Pairing a minibinder with a DUF5130 domain-containing protein

An exposed strand edge offers backbone hydrogen bonds, but water already satisfies them, so a binder must replace that water and also fit the surrounding side chains. On this target, a DUF5130 domain-containing protein from Actinomycetota, such an edge lies beside a helix bearing both polar and nonpolar groups. All structures and binding effects described here are computed, not measured.

The target sequence is: MPSGDFFTTDEQNQIAKSIAAAEASSDLNFSLYVGELEEGRKDAIKLHKRLENSSATVLVCVDLQNHAIEIVTGSYASSTVDNQACRLAAVSMANAFAINDFVGGFNQAFSVLGAHAYRPKSMTDV

The starting binder, 65 residues long, is: GWLRVEVEIRDEDTGERWRISFWFDVSEDEADDEDVRRRLLDELRAALRAELPPNFRLFVRVERE

Folding the sequences together gives this model.
Amino acid sequence: MPSGDFFTTDEQNQIAKSIAAAEASSDLNFSLYVGELEEGRKDAIKLHKRLENSSATVLVCVDLQNHAIEIVTGSYASSTVDNQACRLAAVSMANAFAINDFVGGFNQAFSVLGAHAYRPKSMTDV
Amino acid sequence: GWLRVEVEIRDEDTGERWRISFWFDVSEDEADDEDVRRRLLDELRAALRAELPPNFRLFVRVERE
Repeated sequence: MPSGDFFTTDEQNQIAKSIAAAEASSDLNFSLYVGELEEGRKDAIKLHKRLENSSATVLVCVDLQNHAIEIVTGSYASSTVDNQACRLAAVSMANAFAINDFVGGFNQAFSVLGAHAYRPKSMTDV
Repeated sequence: GWLRVEVEIRDEDTGERWRISFWFDVSEDEADDEDVRRRLLDELRAALRAELPPNFRLFVRVERE
């Protein structure tokens, strides 16, 4: 689990809480990797494929050196995370990154993705 | 198949650039559907433009891989 080497302990705890909240509000898993992606998108996809529940996992890979973020959604996650969630996550990160609030950007992105992936079963008991 | 949605944001005041890519594992039929990609591109570009400050230049691509 190489995430968090770039962030302080307090920042790591904030991100971990945001991930936990997103998982609690949805039936998805969320994971964060922070580090250089030597092969770019290939590394993000390889990391995602190694996860135990990859089909239901959203992996966020951040390369702060190259200003690149790769977000990989497994096949199940792709069916439940809609276009609005991606749009709001991208806007949130862009606005936070403009003021160098990277932790805030990640926290908002996880919050939006988790909230928009929620599918309560009570809505289908007809 | 993999559908990639790439958002590039350039701060015209500083020249800083961020690239955010979303990767969706979808069926081959969905990944190959040009109408799906076109609609996603148009919706994302319009919505992102409306929400970002005017000093940011926005570029959005939707491609299959």

The binder's second strand pairs with target residues His67 to Thr73, and its second helix rests against the target helix around Arg87. Each round alters the template, meaning the best design so far.

How does the binder fare with valine 5 to isoleucine and glutamate 65 to asparagine? Val5 has no consistent target contact, and Glu65 only grazes target Arg41. The variant is predicted to fall far below the template. It has no reliable bound pose, so contacts cannot explain the loss or assign it to either substitution.

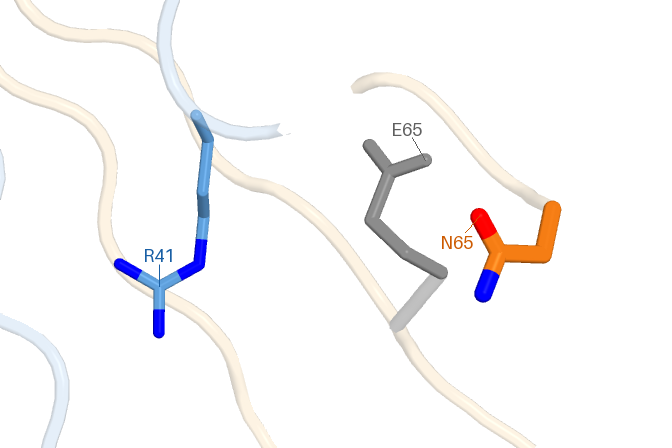
Glutamate 65 to asparagine near target Arg41, with the old side chain gray, the new one orange and the target blue. In every panel, a dashed line is a polar contact in that particular model; the discussion ignores those that don't recur across predictions.

Does isoleucine 9 to leucine, at a position resting on target Ala94, affect binding? In the prediction it does not appear to, and the template stays. Leucine meets the same alanine, plausibly because it is equally large and nonpolar.

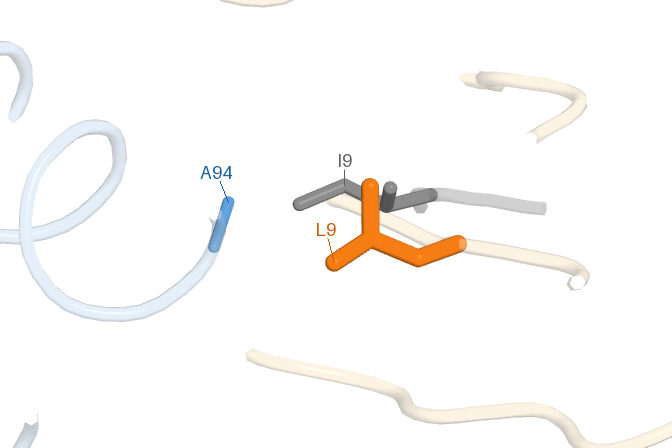
Isoleucine 9 to leucine beside target Ala94.

Is the complex more or less stable with arginine 19 to histidine and tryptophan 23 to phenylalanine? Both positions pair with the target backbone, and Trp23 also lies against target Arg41, Ile45 and Val72 and hydrogen-bonds to Glu70. The modelled complex is less stable, so both substitutions are dropped. Strand pairing survives, but Phe23 loses the Ile45 contact and the Glu70 bond. The missing indole NH may matter, though neither change is tested alone.

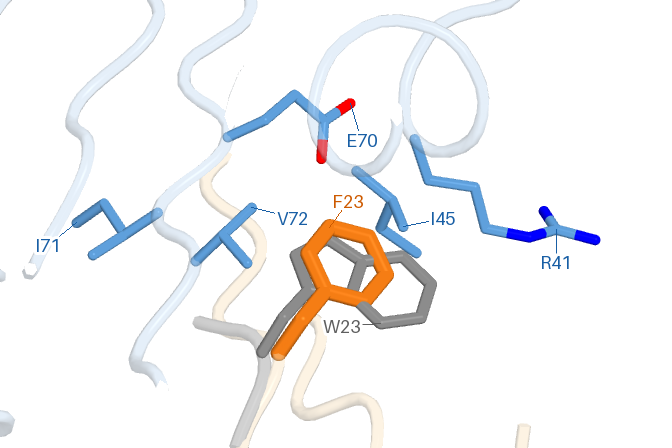
Tryptophan 23 to phenylalanine among target Arg41, Ile45, Glu70 and Val72.

How does serine 21 to valine compare with the template? Ser21 makes backbone hydrogen bonds to target Ile69 and Ile71. The variant is predicted to outperform the template and takes its place. Val21 keeps those bonds and adds packing against target Glu70, while a like-charge approach between binder Arg4 and target Arg41 disappears. Valine's preference for strands may also steady the paired edge.

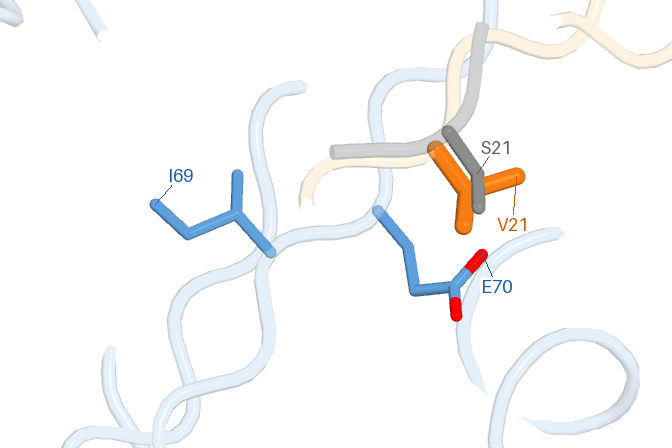
Serine 21 to valine beside target Ile69 and Glu70.

Does binding change with isoleucine 9 to leucine plus leucine 40 to tyrosine? The old residues touch target Ala94 and Asn83, respectively. Predicted binding is about the same, and neither is kept. Each new side chain retains its partner, suggesting that binder position 40 has room for a ring but little use for it.

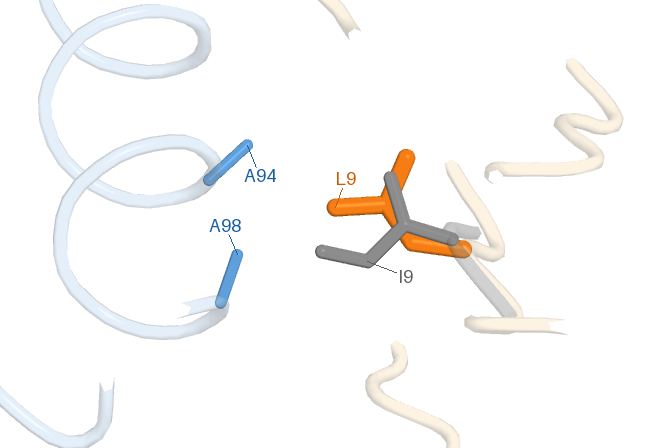
Isoleucine 9 to leucine near target Ala94 and Ala98.

Would aspartate 25 to histidine stabilize or destabilize the complex? Asp25 bonds through its backbone to target Thr73 and Ser78 and sits against Gly74 and Ser75. Computed stability is about equal, so aspartate stays. His25 loses the Thr73 bond, perhaps offset by new salt bridges from binder Arg19 to target Glu39 and binder Glu65 to target Lys42.

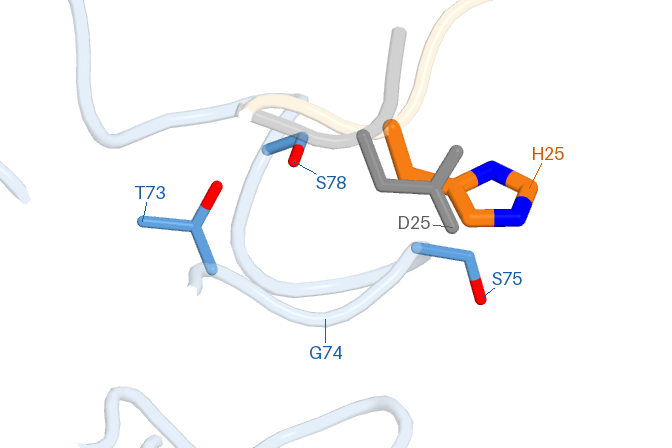
Aspartate 25 to histidine beside target Thr73, Gly74, Ser75 and Ser78.

How does arginine 19 to lysine perform, where the backbone pairs with target His67 and Ile69? It is expected to match the template and is not adopted. Lysine preserves both the charge and the pairing.

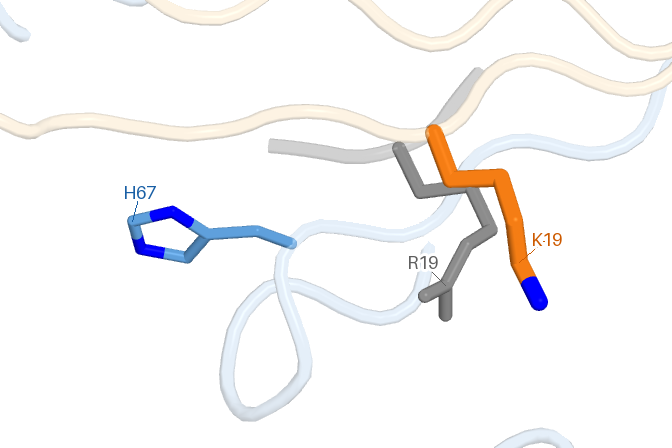
Arginine 19 to lysine near target His67.

Does arginine 19 to isoleucine, which removes the charge opposite target His67 and Ile69, affect binding? The prediction suggests not, and arginine remains. The backbone bonds again persist, so this position seems to work mainly through its main chain.

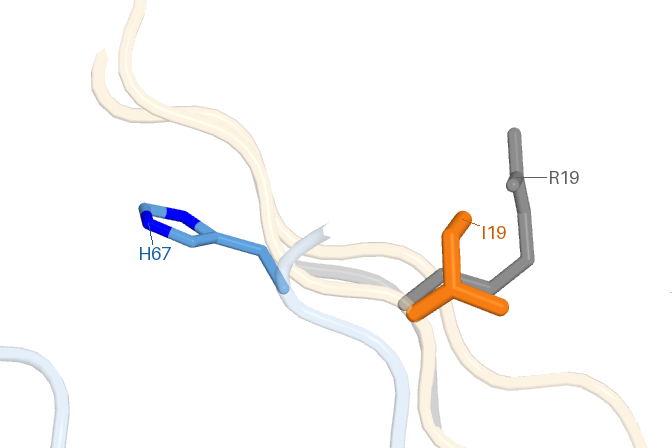
Arginine 19 to isoleucine near target His67.

Is the complex more or less stable with isoleucine 9 to lysine, at the contact with target Ala94? It is predicted to be far less stable, and lysine is discarded. Lys9 meets target Ala98 instead, and distant contacts are lost, including binder Trp2 on target Ile45. A charge in this nonpolar patch probably disturbs how the whole binder sits.

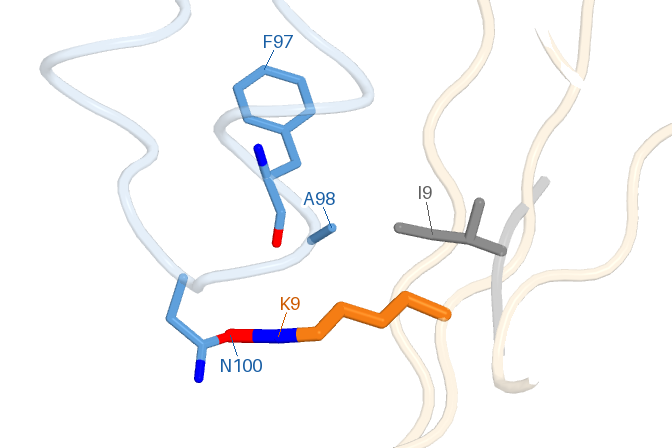
Isoleucine 9 to lysine near target Phe97, Ala98 and Asn100, with the old binder overlaid on the new pose.

How does isoleucine 9 to valine fare against that same target Ala94? It is predicted to match the template, which is unchanged. Valine still reaches the alanine, so nonpolar character seems more important here than exact shape.

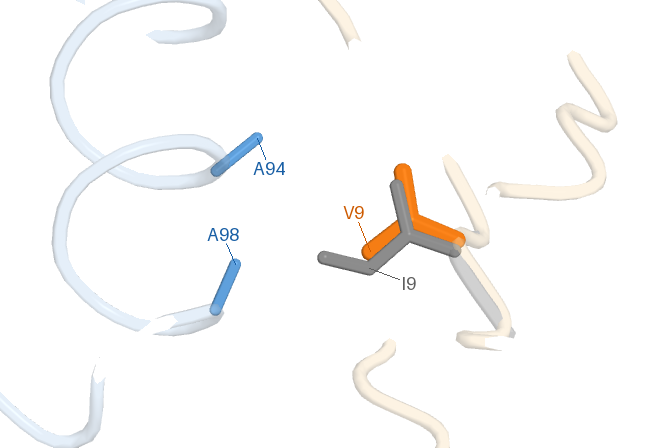
Isoleucine 9 to valine near target Ala94 and Ala98.

Does leucine 44 to histidine affect binding? Leu44, on the binder's second helix, leans on target Arg87. Predicted binding improves greatly, and this becomes the template. His44 both packs against and hydrogen-bonds to target Asn83 and Arg87. Binder Trp18 also trades target Leu64 and Phe102 for Ala68 and Ala94. A ring that can donate and accept hydrogen bonds likely suits this polar stretch of helix better than plain hydrocarbon.

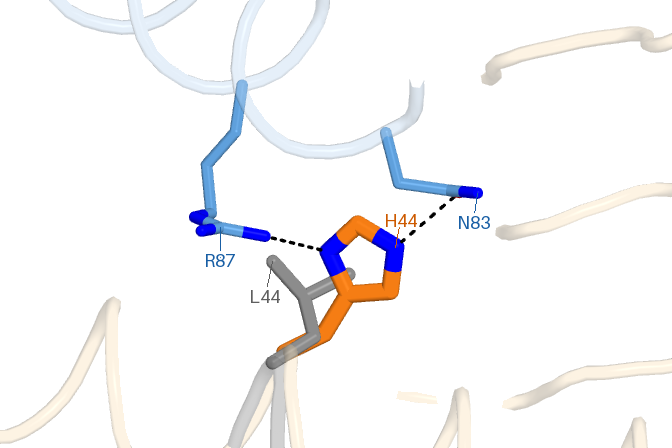
Leucine 44 to histidine beside target Asn83 and Arg87, with the old binder overlaid on the new pose.

Would glutamate 51 to glycine, at a position just brushing target Val91, raise or lower stability? The modelled complex is less stable, so glutamate stays. Gly51 gains a backbone bond to target Asn95, but binder Phe24 leaves target Cys86. Glycine's flexibility may loosen the binder helix.

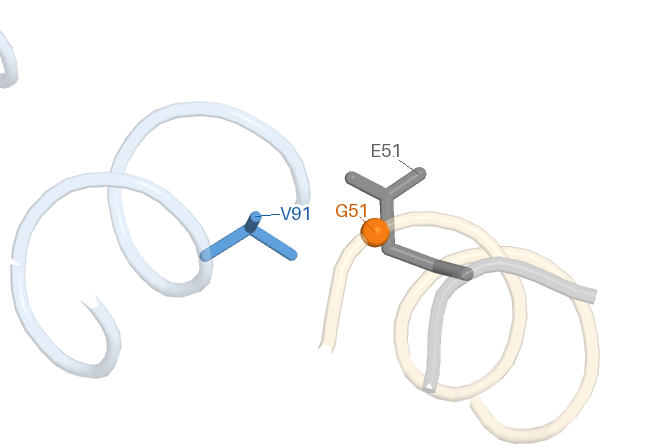
Glutamate 51 to glycine near target Val91.

How do tryptophan 23 to tyrosine and alanine 47 to threonine fare together? Trp23 covers target Ile45 and Val72 and bonds to Glu70, while Ala47 touches target Arg87. The pair is predicted to underperform the template and is dropped. Thr47 adds a hydrogen bond to Arg87, and Tyr23 keeps its packing but loses the Glu70 bond. That loss may outweigh the gain, although the effects cannot be separated.

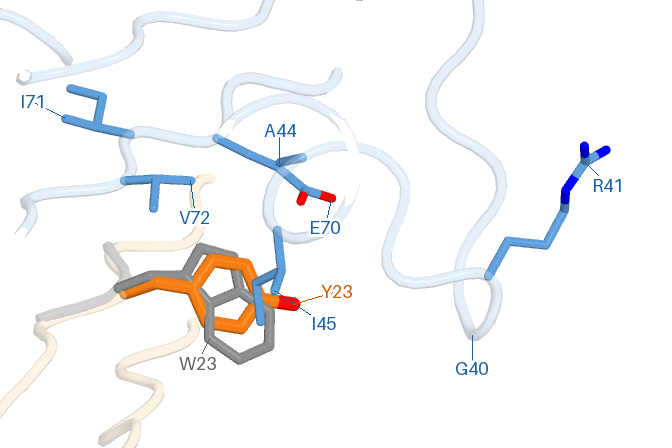
Tryptophan 23 to tyrosine among target Ile45, Glu70 and Val72.

Does binding respond to valine 21 to isoleucine with phenylalanine 22 to leucine? Val21 rests on target Glu70, and Phe22 on target Ile71, Cys86, Arg87 and Ala90. Computed binding improves, and both substitutions enter the template. Ile21 keeps valine's contacts, Leu22 gives up Ala90, and the salt bridge to target Arg87 passes from binder Glu43 to Glu51. The pair may fit more comfortably, but the contacts offer no clear explanation, and neither substitution earns the credit alone.

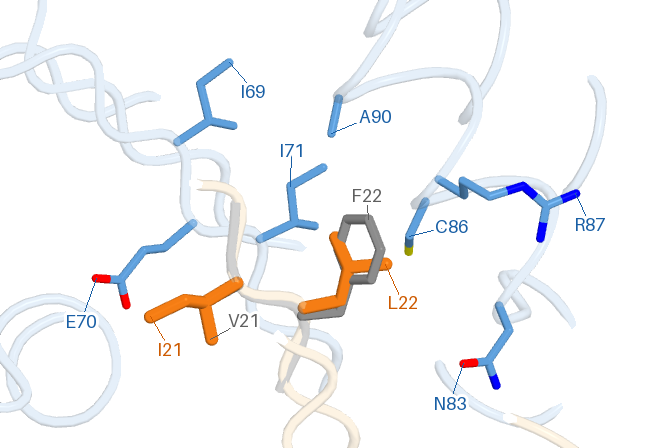
Valine 21 to isoleucine and phenylalanine 22 to leucine near target Glu70, Ile71, Cys86, Arg87 and Ala90.

Is the complex more or less stable with leucine 22 to phenylalanine and tryptophan 23 to tyrosine? Leu22 meets target Ile71, Cys86 and Arg87, and Trp23 meets target Ile45, Glu70 and Val72. It is predicted to be less stable, and the template holds. Phe22 regains target Ala90, but Tyr23 lacks the Glu70 bond, and binder Phe24 pulls away from target Asp82, Asn83 and Cys86. Either substitution could be responsible.

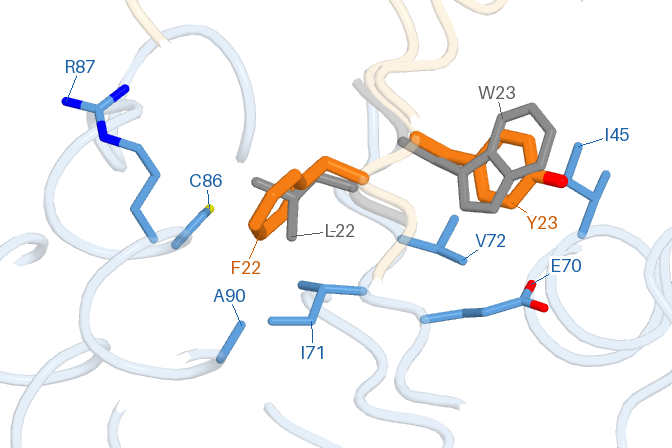
Leucine 22 to phenylalanine and tryptophan 23 to tyrosine near target Ile45, Glu70, Val72, Cys86 and Ala90.

How does phenylalanine 24 to tryptophan compare with the template? Phe24 nestles among target Thr73, Asp82, Asn83 and Cys86. The variant is expected to underperform and is set aside. Trp24 additionally reaches target Ser78 and Val81, yet target Asn83 loses its hydrogen bond with binder His44 and its contact with binder Leu40. The larger ring probably crowds out more useful interactions.

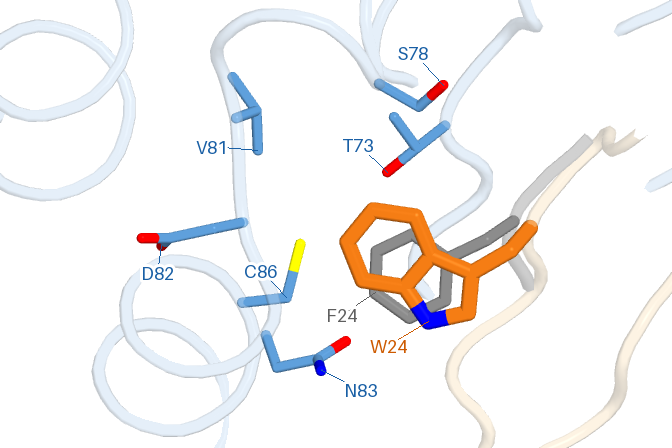
Phenylalanine 24 to tryptophan among target Thr73, Ser78, Val81, Asp82, Asn83 and Cys86.

Does leucine 22 to valine, facing target Ile71, Cys86 and Arg87, affect binding? Predicted binding weakens sharply, so leucine stays. Val22 no longer reaches Arg87, and binder Trp18 loses target Ala94. Valine is likely too short to fill the space between the target's strand and helix.

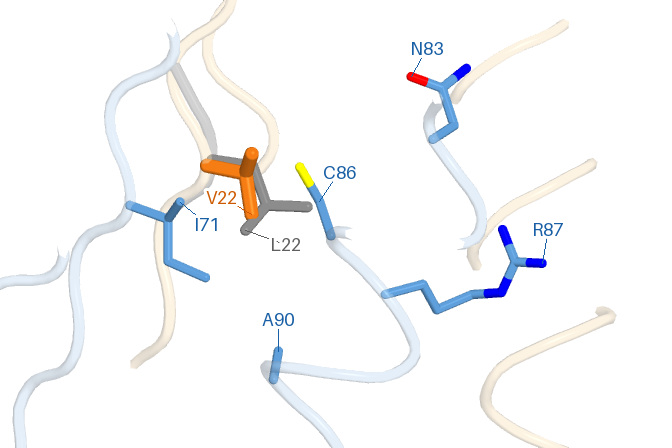
Leucine 22 to valine near target Ile71, Cys86 and Arg87.

Would phenylalanine 24 to histidine, against target Thr73, Asp82, Asn83 and Cys86, raise or lower stability? The computed complex is less stable, and phenylalanine is retained. His24 loses Cys86 while keeping the other contacts, suggesting that a smaller, more polar ring fills this spot less well.

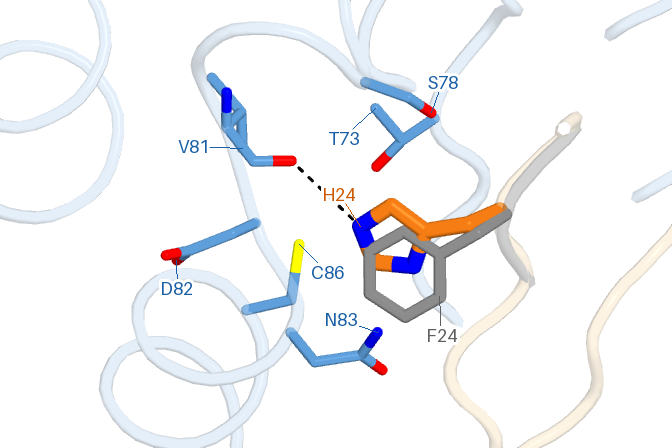
Phenylalanine 24 to histidine among target Thr73, Asp82, Asn83 and Cys86.

How does the binder fare with tryptophan 18 to histidine? Trp18 spans target His67, Ala68, Ile69, Ala94 and Phe97. The variant is predicted to fall far short of the template and is rejected. His18 only skims His67, binder Arg17 loses its backbone bond to that residue, and binder Ile20 comes off target Ile69. The broad indole probably anchors this end of the strand.

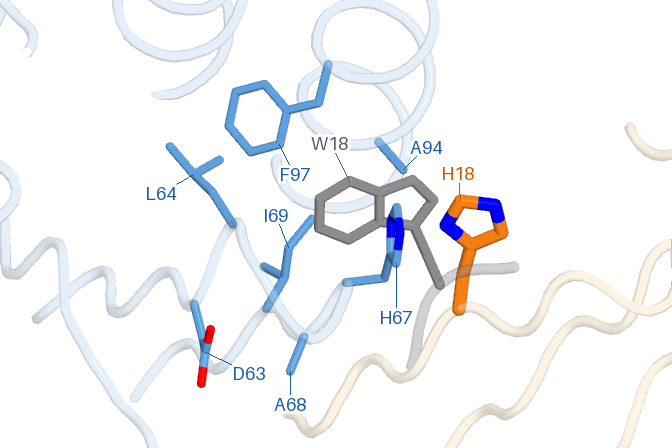
Tryptophan 18 to histidine among target His67, Ala68, Ile69, Ala94 and Phe97.

The best design carries serine 21 to isoleucine, phenylalanine 22 to leucine and leucine 44 to histidine, and is predicted to bind far better than the starting binder.

Its sequence is: GWLRVEVEIRDEDTGERWRIILWFDVSEDEADDEDVRRRLLDEHRAALRAELPPNFRLFVRVERE

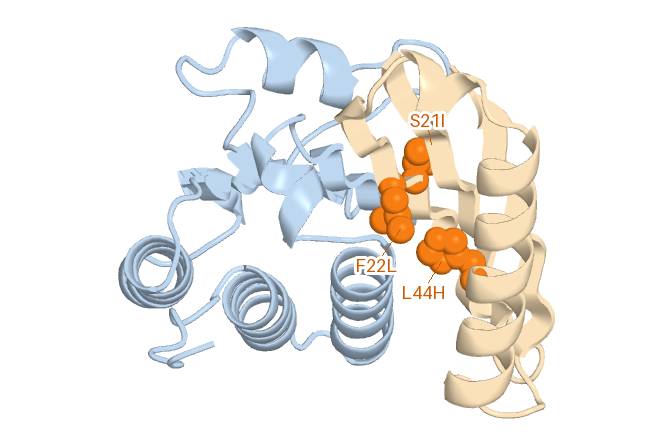
The whole final complex, with the target pale blue, the binder pale orange and side chains that differ from the start as orange spheres.

The predictions favor a binder strand paired with target His67 to Thr73 and fitted with well-sized hydrophobic side chains. On the binder, position 18 calls for a broad aromatic such as tryptophan, and position 21 for a branched residue such as valine or isoleucine. Position 22 needs more reach than valine offers, which leucine supplies. Phenylalanine suits position 24 better than bulkier tryptophan or more polar histidine. Trp23, with its hydrogen bond to target Glu70, looks worth keeping, although its replacements all come with another substitution.

Away from that strand, the predictions favor histidine at binder position 44 to hydrogen-bond with target Asn83 and Arg87, and an aliphatic residue at position 9. Binder positions 19, 25 and 40 appear more tolerant. The models argue against lysine at position 9, glycine at helical position 51, and added bulk that wins new contacts at the expense of those to target Asn83.